Researcher: Which surface of the target, cytidine deaminase, does this minibinder cover? Here are the sequences.

Target: MNSHTYEFSYEVADDISQLNADDVALLNQARSVTAQAYAPYSNFRVGAAARLSNGAIITGTNQENASYPVAICAERVLLGNAATQYPGVAIDTLAISYASDHQSSDHPISPCGMCRQALLEYENRTHQPIRLLLSGQSGKIYIIHTTSSLLPLAFTGEEL

Starting binder: AGIIASLLALLDSVVKVLRKAAKTLPPEEQKRIEKNLDTARDSLRDTIEKTDPGDPEQITKALTQIASFSSTFARQIERRA

Structure prediction before any mutation:
């Protein structure tokens, strides 16, 4: 019986001032678009903004439902928009932010497991790593170099 | 010619510069970048061709998108170099 180790590296910026101008602009859009989310049940508004390889910006917000299996996360809303409006075009960078009525929104959040799977599928179909900027409305920012790092041993189309 | 033709010429010039920069990459990375570049360039060309040349806001948006396209690929090449 042999043990194996998985590890990956990510960067932590102390605040938005340490990011390059393009990442600052993108994260600000993710932060701003949280106001457009439909989150009456949790009051936890998530905003996502992506810079696509063709230079376009696409956004998404979480859309809650009283029957919460019907709800769609901000990342999946964004992916649908991107794939429909710009078929085949890769995502370079995706920023995710949130605004909560019940806490300071001052630390990063990560995509949920379903969103990690959806992002990985998009990354694979476009053959381009998706960089993630994970942040609240303020505070530290996690920079993940590729979404595949967040889903080790993932189920992919290679299994079918 | 006109404004649309000028925007397309600018895009073509940016693509030439990016292809030259991509030659600094290992062969498999160069091929991957160039394929994504071609897909993004074709998508952006379509957007430019649909731009109303009489609408200054649409022209500004197209220029901004070309600049974003350029900086995005330049950073991707730099990250892989």
């Amino acid at each position: 019986m042999n043990s194996h180790t998985y590890e990956f590296s990510y960067e932590v910026a102390d605040d938005i001032s340490q990011l390059n101008a393009d990442d600052v602009a993108l994260l600000n859009q993710a932060r701003s678009v949280t106001a457009q989310a439909y989150a009456p049940y949790s009051n936890f508004r998530v905003g996502a903004a992506a810079r696509l390889s063709n230079g376009a910006i696409i956004t998404g917000t979480n859309q809650e439902n009283a029957s919460y299996p019907v709800a769609i996360c901000a990342e999946r809303v964004l992916l649908g928009n991107a794939a429909t409006q710009y078929p085949g075009v890769a995502i370079d960078t995706l920023a995710i932010s949130y605004a909560s009525d019940h806490q300071s929104s001052d630390h990063p959040i990560s995509p949920c497991g379903m969103c990690r799977q959806a992002l990985l599928e998009y990354e694979n179909r476009t053959h381009q790593p998706i960089r993630l900027l994970l942040s609240g409305q303020s505070g530290k920012i996690y920079i993940i170099h590729t979404t595949s790092s967040l889903l080790p041993l993932a189920f992919t189309g290679e299994e079918l | 010619a006109g404004i649309i033709a000028s925007l397309l010429a600018l895009l073509d010039s940016v693509v030439k510069v990016l292809r030259k920069a991509a030659k600094t990459l290992p062969p498999e990375e160069q091929k991957r970048i160039e394929k994504n570049l071609d897909t993004a360039r074709d998508s952006l060309r379509d957007t430019i061709e649909k731009t109303d040349p009489g609408d200054p806001e649409q022209i500004t948006k197209a220029l901004t998108q070309i600049a974003s396209f350029s900086s995005t690929f330049a950073r991707q090449i730099e990250r892989r170099a």

Modeller: Its second and third helices lie across the target loops around N54, G88 and H127, and reach the acidic D22 and D92. All structures and binding effects here are a model's predictions, presumably reasonable but not measured. Each candidate is compared with the parent sequence, meaning the best design so far.

Researcher: What happens with F73P and R75K in helix 3?

Modeller: The pair is predicted to weaken binding greatly. In the parent sequence, F73 rests against target S53 and R75 forms a salt bridge with target D22, but the candidate cannot be placed reliably. Lysine keeps the charge, whereas proline tends to break helices, so F73P is the likelier cause, though it is not isolated.

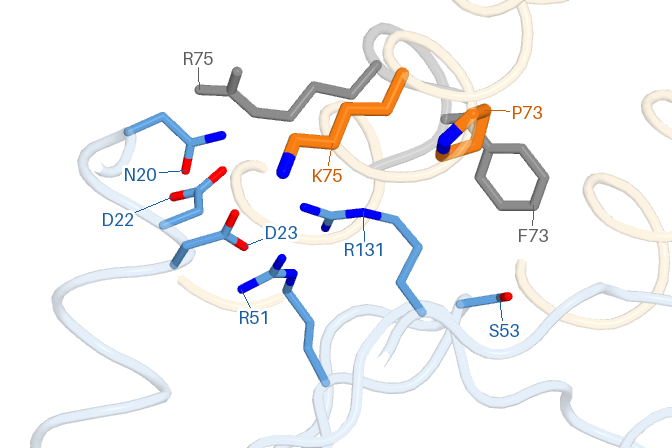
R75K and F73P overlaid on the parent pose, with old side chains gray, new ones orange, and target residues, including D22 and S53, blue. These views use one predicted model apiece and draw its polar contacts as dashes; the text goes by what most predictions agree on, which may be fewer bonds.

Researcher: And Q65I, in the same helix?

Modeller: That is a predicted loss. Q65 hydrogen-bonds to the backbone of target N54 and lies against G55 and A56. Isoleucine has no polar group and retains only the G55 contact, suggesting that glutamine's reach and amide both help.

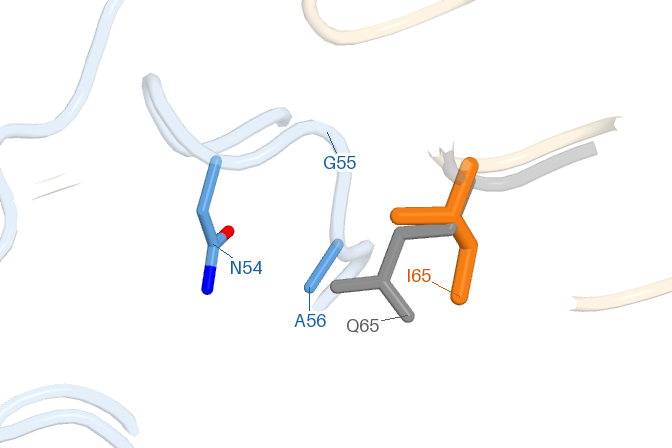
Q65I beside target N54, G55 and A56.

Researcher: How does S43T in helix 2 fare with Q65A?

Modeller: The modelled interface deteriorates sharply, leaving no dependable binding position. Both original residues hydrogen-bond to target N54. Alanine cannot replace glutamine's bond, and threonine keeps a hydroxyl but adds a methyl that may crowd the loop. Either could be responsible.

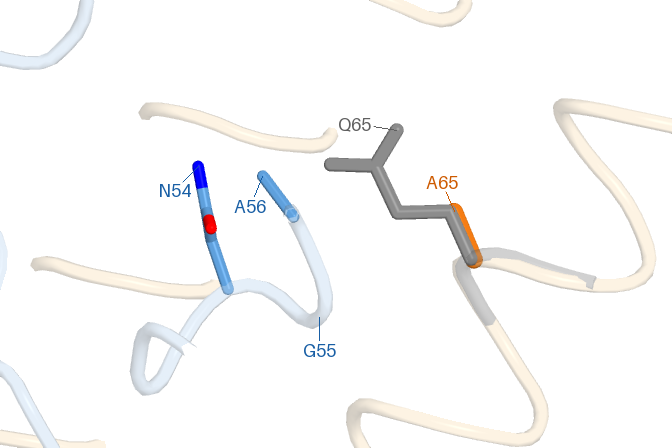
Q65A overlaid on the parent pose near target N54, G55 and A56.

Researcher: What about N36H with T39K, both in helix 2?

Modeller: They are strongly disfavored by the calculation. N36 hydrogen-bonds to the backbone of target H127, and T39 sits against target G88 and V89. The candidate's placement is uncertain, so I can only infer that a ring or a long charged chain fits these loops poorly.

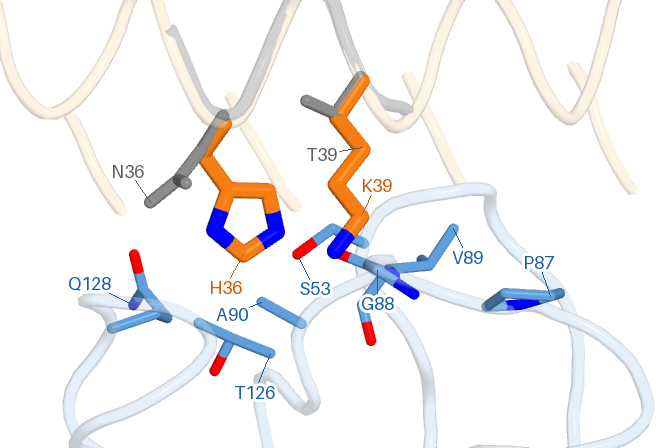
N36H and T39K overlaid on the parent pose near target G88, V89 and T126.

Researcher: What do R79Y and R80S do at the end of helix 3?

Modeller: Predicted binding is about the same, so neither is kept. R79's salt bridge to target D92 goes, as does R80's faint contact with target Q128 and P129. However, a positive charge near target R131 is removed, and binder R75 now pairs with D92, which may compensate.

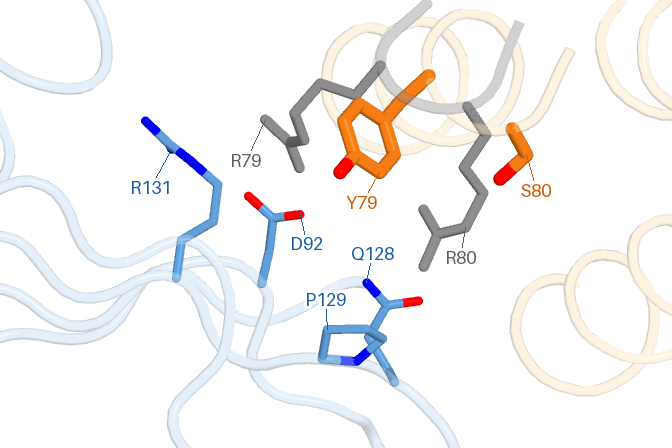
R79Y and R80S with target D92, Q128, P129 and R131.

Researcher: And S43T combined with R75T?

Modeller: This is predicted to impair binding severely, and no clear arrangement emerges. Threonine is too short and lacks the charge to reproduce R75's salt bridge with target D22. Yet S43's bond to target N54 may also be disturbed, so the cause stays open.

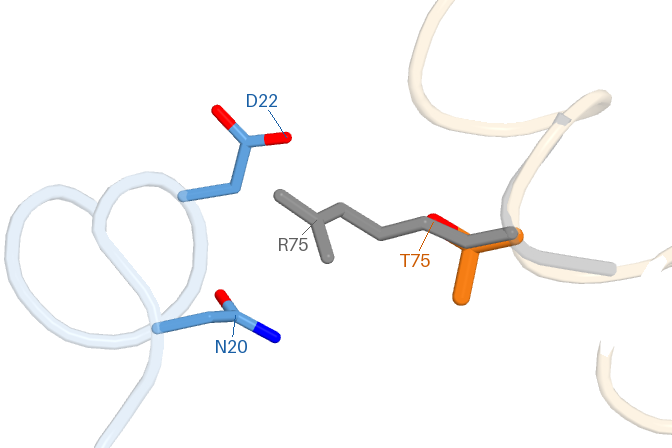
R75T overlaid on the parent pose near target N20 and D22.

Researcher: How about S43N with Q76K?

Modeller: A large predicted loss follows, with no trustworthy placement. S43 hydrogen-bonds to target N54, and Q76, in helix 3, to target D92. Asparagine may be too large for serine's place. Lysine could in principle pair with aspartate, but it cannot both donate and accept hydrogen bonds as glutamine does.

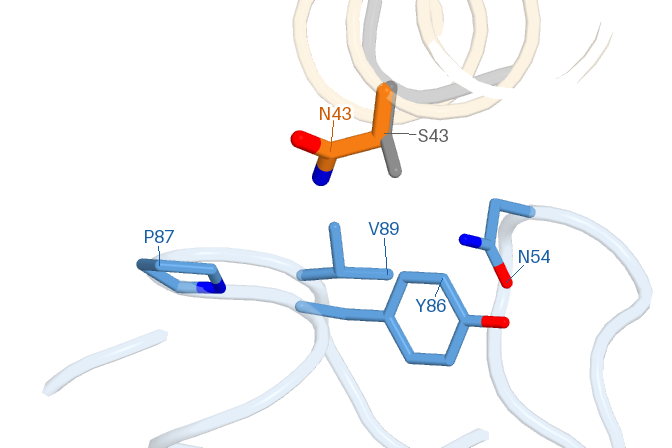
S43N overlaid on the parent pose near target N54, Y86 and V89.

Researcher: What comes of A21K in helix 1 together with T39V?

Modeller: They are predicted to strengthen binding, and both enter the parent sequence. Position 21 makes no lasting target contact before or after. Valine touches target G88 and V89 as threonine did, with a methyl replacing the hydroxyl. That might suit this nonpolar spot, but the unchanged contacts do not explain the result.

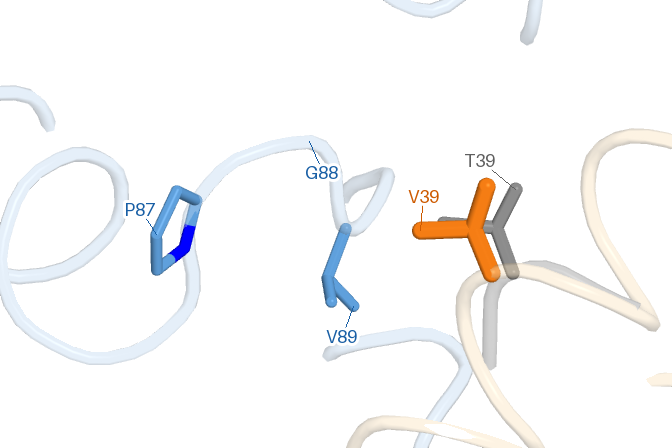
T39V beside target P87, G88 and V89.

Researcher: What about R32I in helix 2 and S68A in helix 3?

Modeller: The modelled interface improves, and both are carried forward. Isoleucine gives up arginine's hydrogen bonds to target Q128 and the H127 backbone while still leaning on H127. Binder R80 takes over those bonds, and Q76 gains one to target S53, although R75 loses some packing against target D22. Alanine, which favors helices, touches target G55 as serine did. Neither mutation can be credited alone.

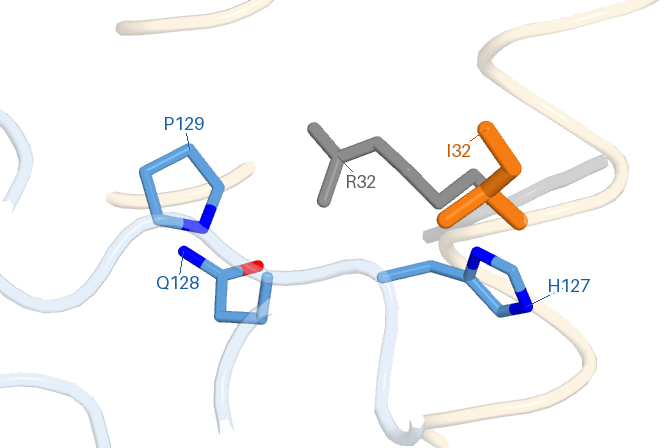
R32I beside target H127, Q128 and P129.

Researcher: And A40N in helix 2 with Q76G?

Modeller: The calculation heavily disfavors them and finds no convincing fit. A40 nestles against target S53 and N54, where asparagine may lack room. Glycine removes the side chain with which Q76 bonds to target S53 and D92 and touches Q128, and it may also loosen the helix.

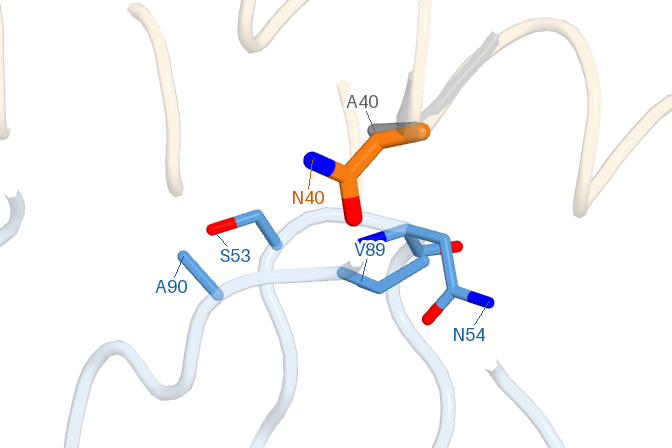
A40N overlaid on the parent pose near target S53, N54 and V89.

Researcher: What does F73L do?

Modeller: It brings a predicted gain and joins the parent sequence. Leucine meets target S53 just as phenylalanine did, so the contacts offer no explanation. Perhaps a smaller hydrophobic side chain that suits a helix settles more easily against this loop.

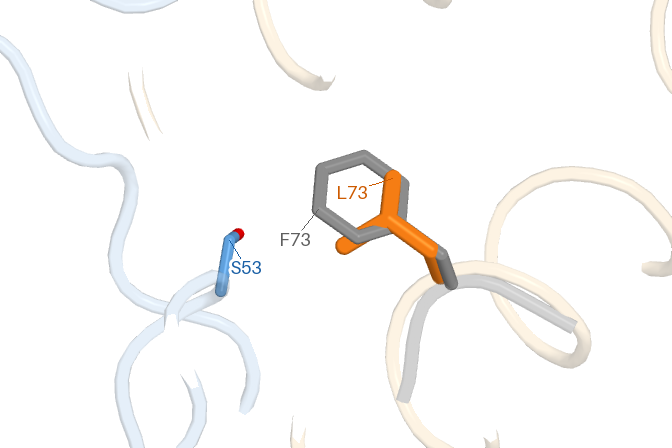
F73L beside target S53.

Researcher: What if V39T restores the threonine?

Modeller: Predicted binding is essentially unchanged, and valine stays. Either residue lies against target G88 and V89, while binder R75 regains packing with target D22. The two look interchangeable in this background, which cautions against crediting valine alone for the earlier gain.

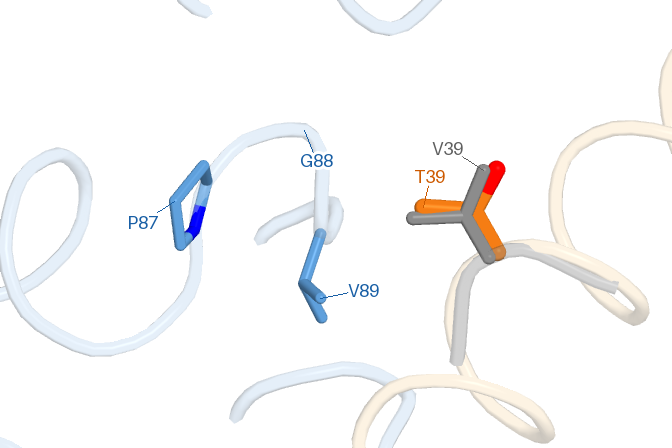
V39T beside target P87, G88 and V89.

Researcher: How do A40T and S43T fare together?

Modeller: They are predicted to weaken binding drastically, and the binder's position becomes uncertain. A40 touches target S53 and N54, while S43 touches and hydrogen-bonds to N54. Branched side chains a helical turn apart may hold the helix away from that loop.

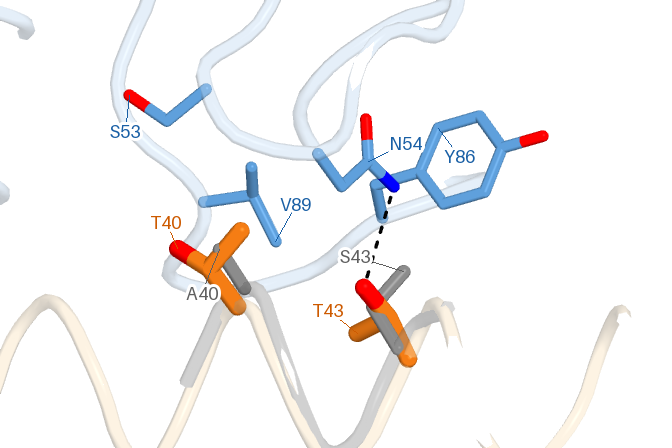
A40T and S43T with target S53, N54, Y86 and V89.

Researcher: And A68T?

Modeller: The modelled interface holds level, so alanine is retained. Threonine keeps the contact with target G55 and also reaches R51, and binder R75 packs against target D22. There seems to be room here, but extra contact need not improve a design.

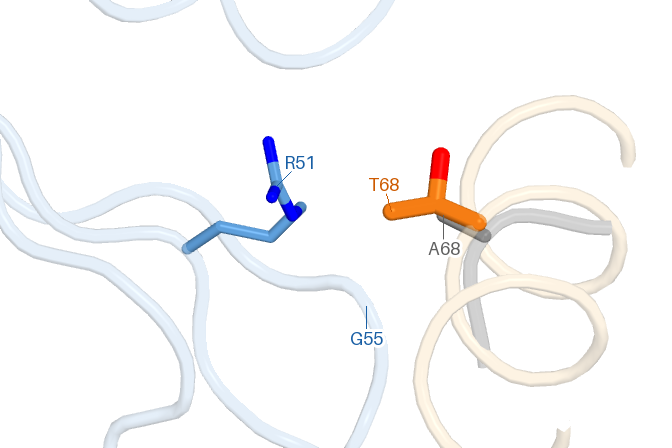
A68T beside target R51 and G55.

Researcher: What about I33L in helix 2?

Modeller: It makes little predicted difference and is not adopted. I33 only grazes target Q128, and leucine has no consistent target contact, though binder R75 again packs against target D22. Position 33 appears peripheral to the interface.

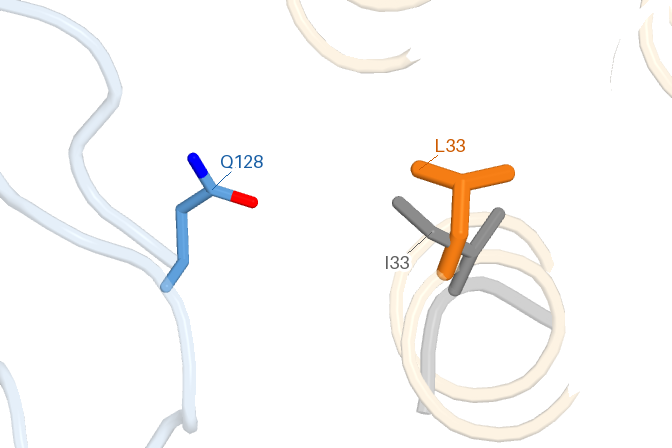
I33L near target Q128.

Researcher: Which design comes out best overall?

Modeller: The one carrying A21K, R32I, T39V, S68A and F73L. It is strongly favored over the start, and its interface is predicted with confidence.

Its sequence is: AGIIASLLALLDSVVKVLRKKAKTLPPEEQKIIEKNLDVARDSLRDTIEKTDPGDPEQITKALTQIAAFSSTLARQIERRA

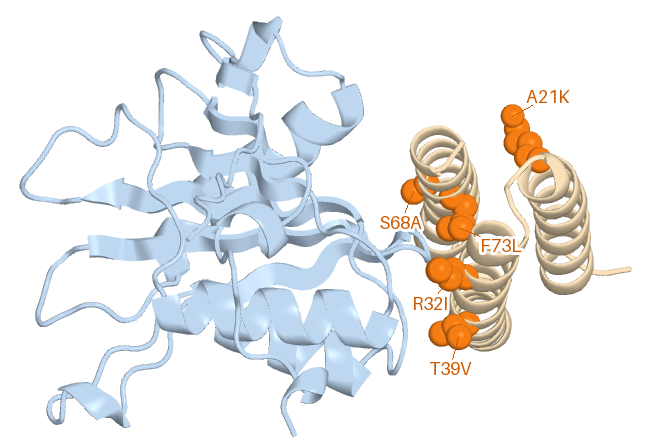
The whole final complex, with the target pale blue, the binder pale orange and side chains that differ from the start as orange spheres.

Researcher: So what does this target want from a binder?

Modeller: The predictions favor a close fit around target S53 to G55: small A40 and S43, the hydrogen-bonding amide of Q65, and hydrophobic F69 and L73. Single mutations support glutamine over isoleucine at 65 and leucine over phenylalanine at 73.

Around that center, the favored design has R75 and R79 pairing with target D22 and D92, though R79 seems replaceable, and Q76 bonding to target S53 and D92. At the target's T126 to Q128 stretch, binder N36 now bonds to the T126 backbone, R80 adds hydrogen bonds and I32 supplies nonpolar contact. Binder position 39 accepts valine or threonine, and 68 alanine or threonine.

The predictions argue against proline or glycine within helix 3, larger side chains at 36, 39, 40 and 43, and giving up R75 or Q76. Those warnings all come from paired mutations, so each residue's share remains an inference.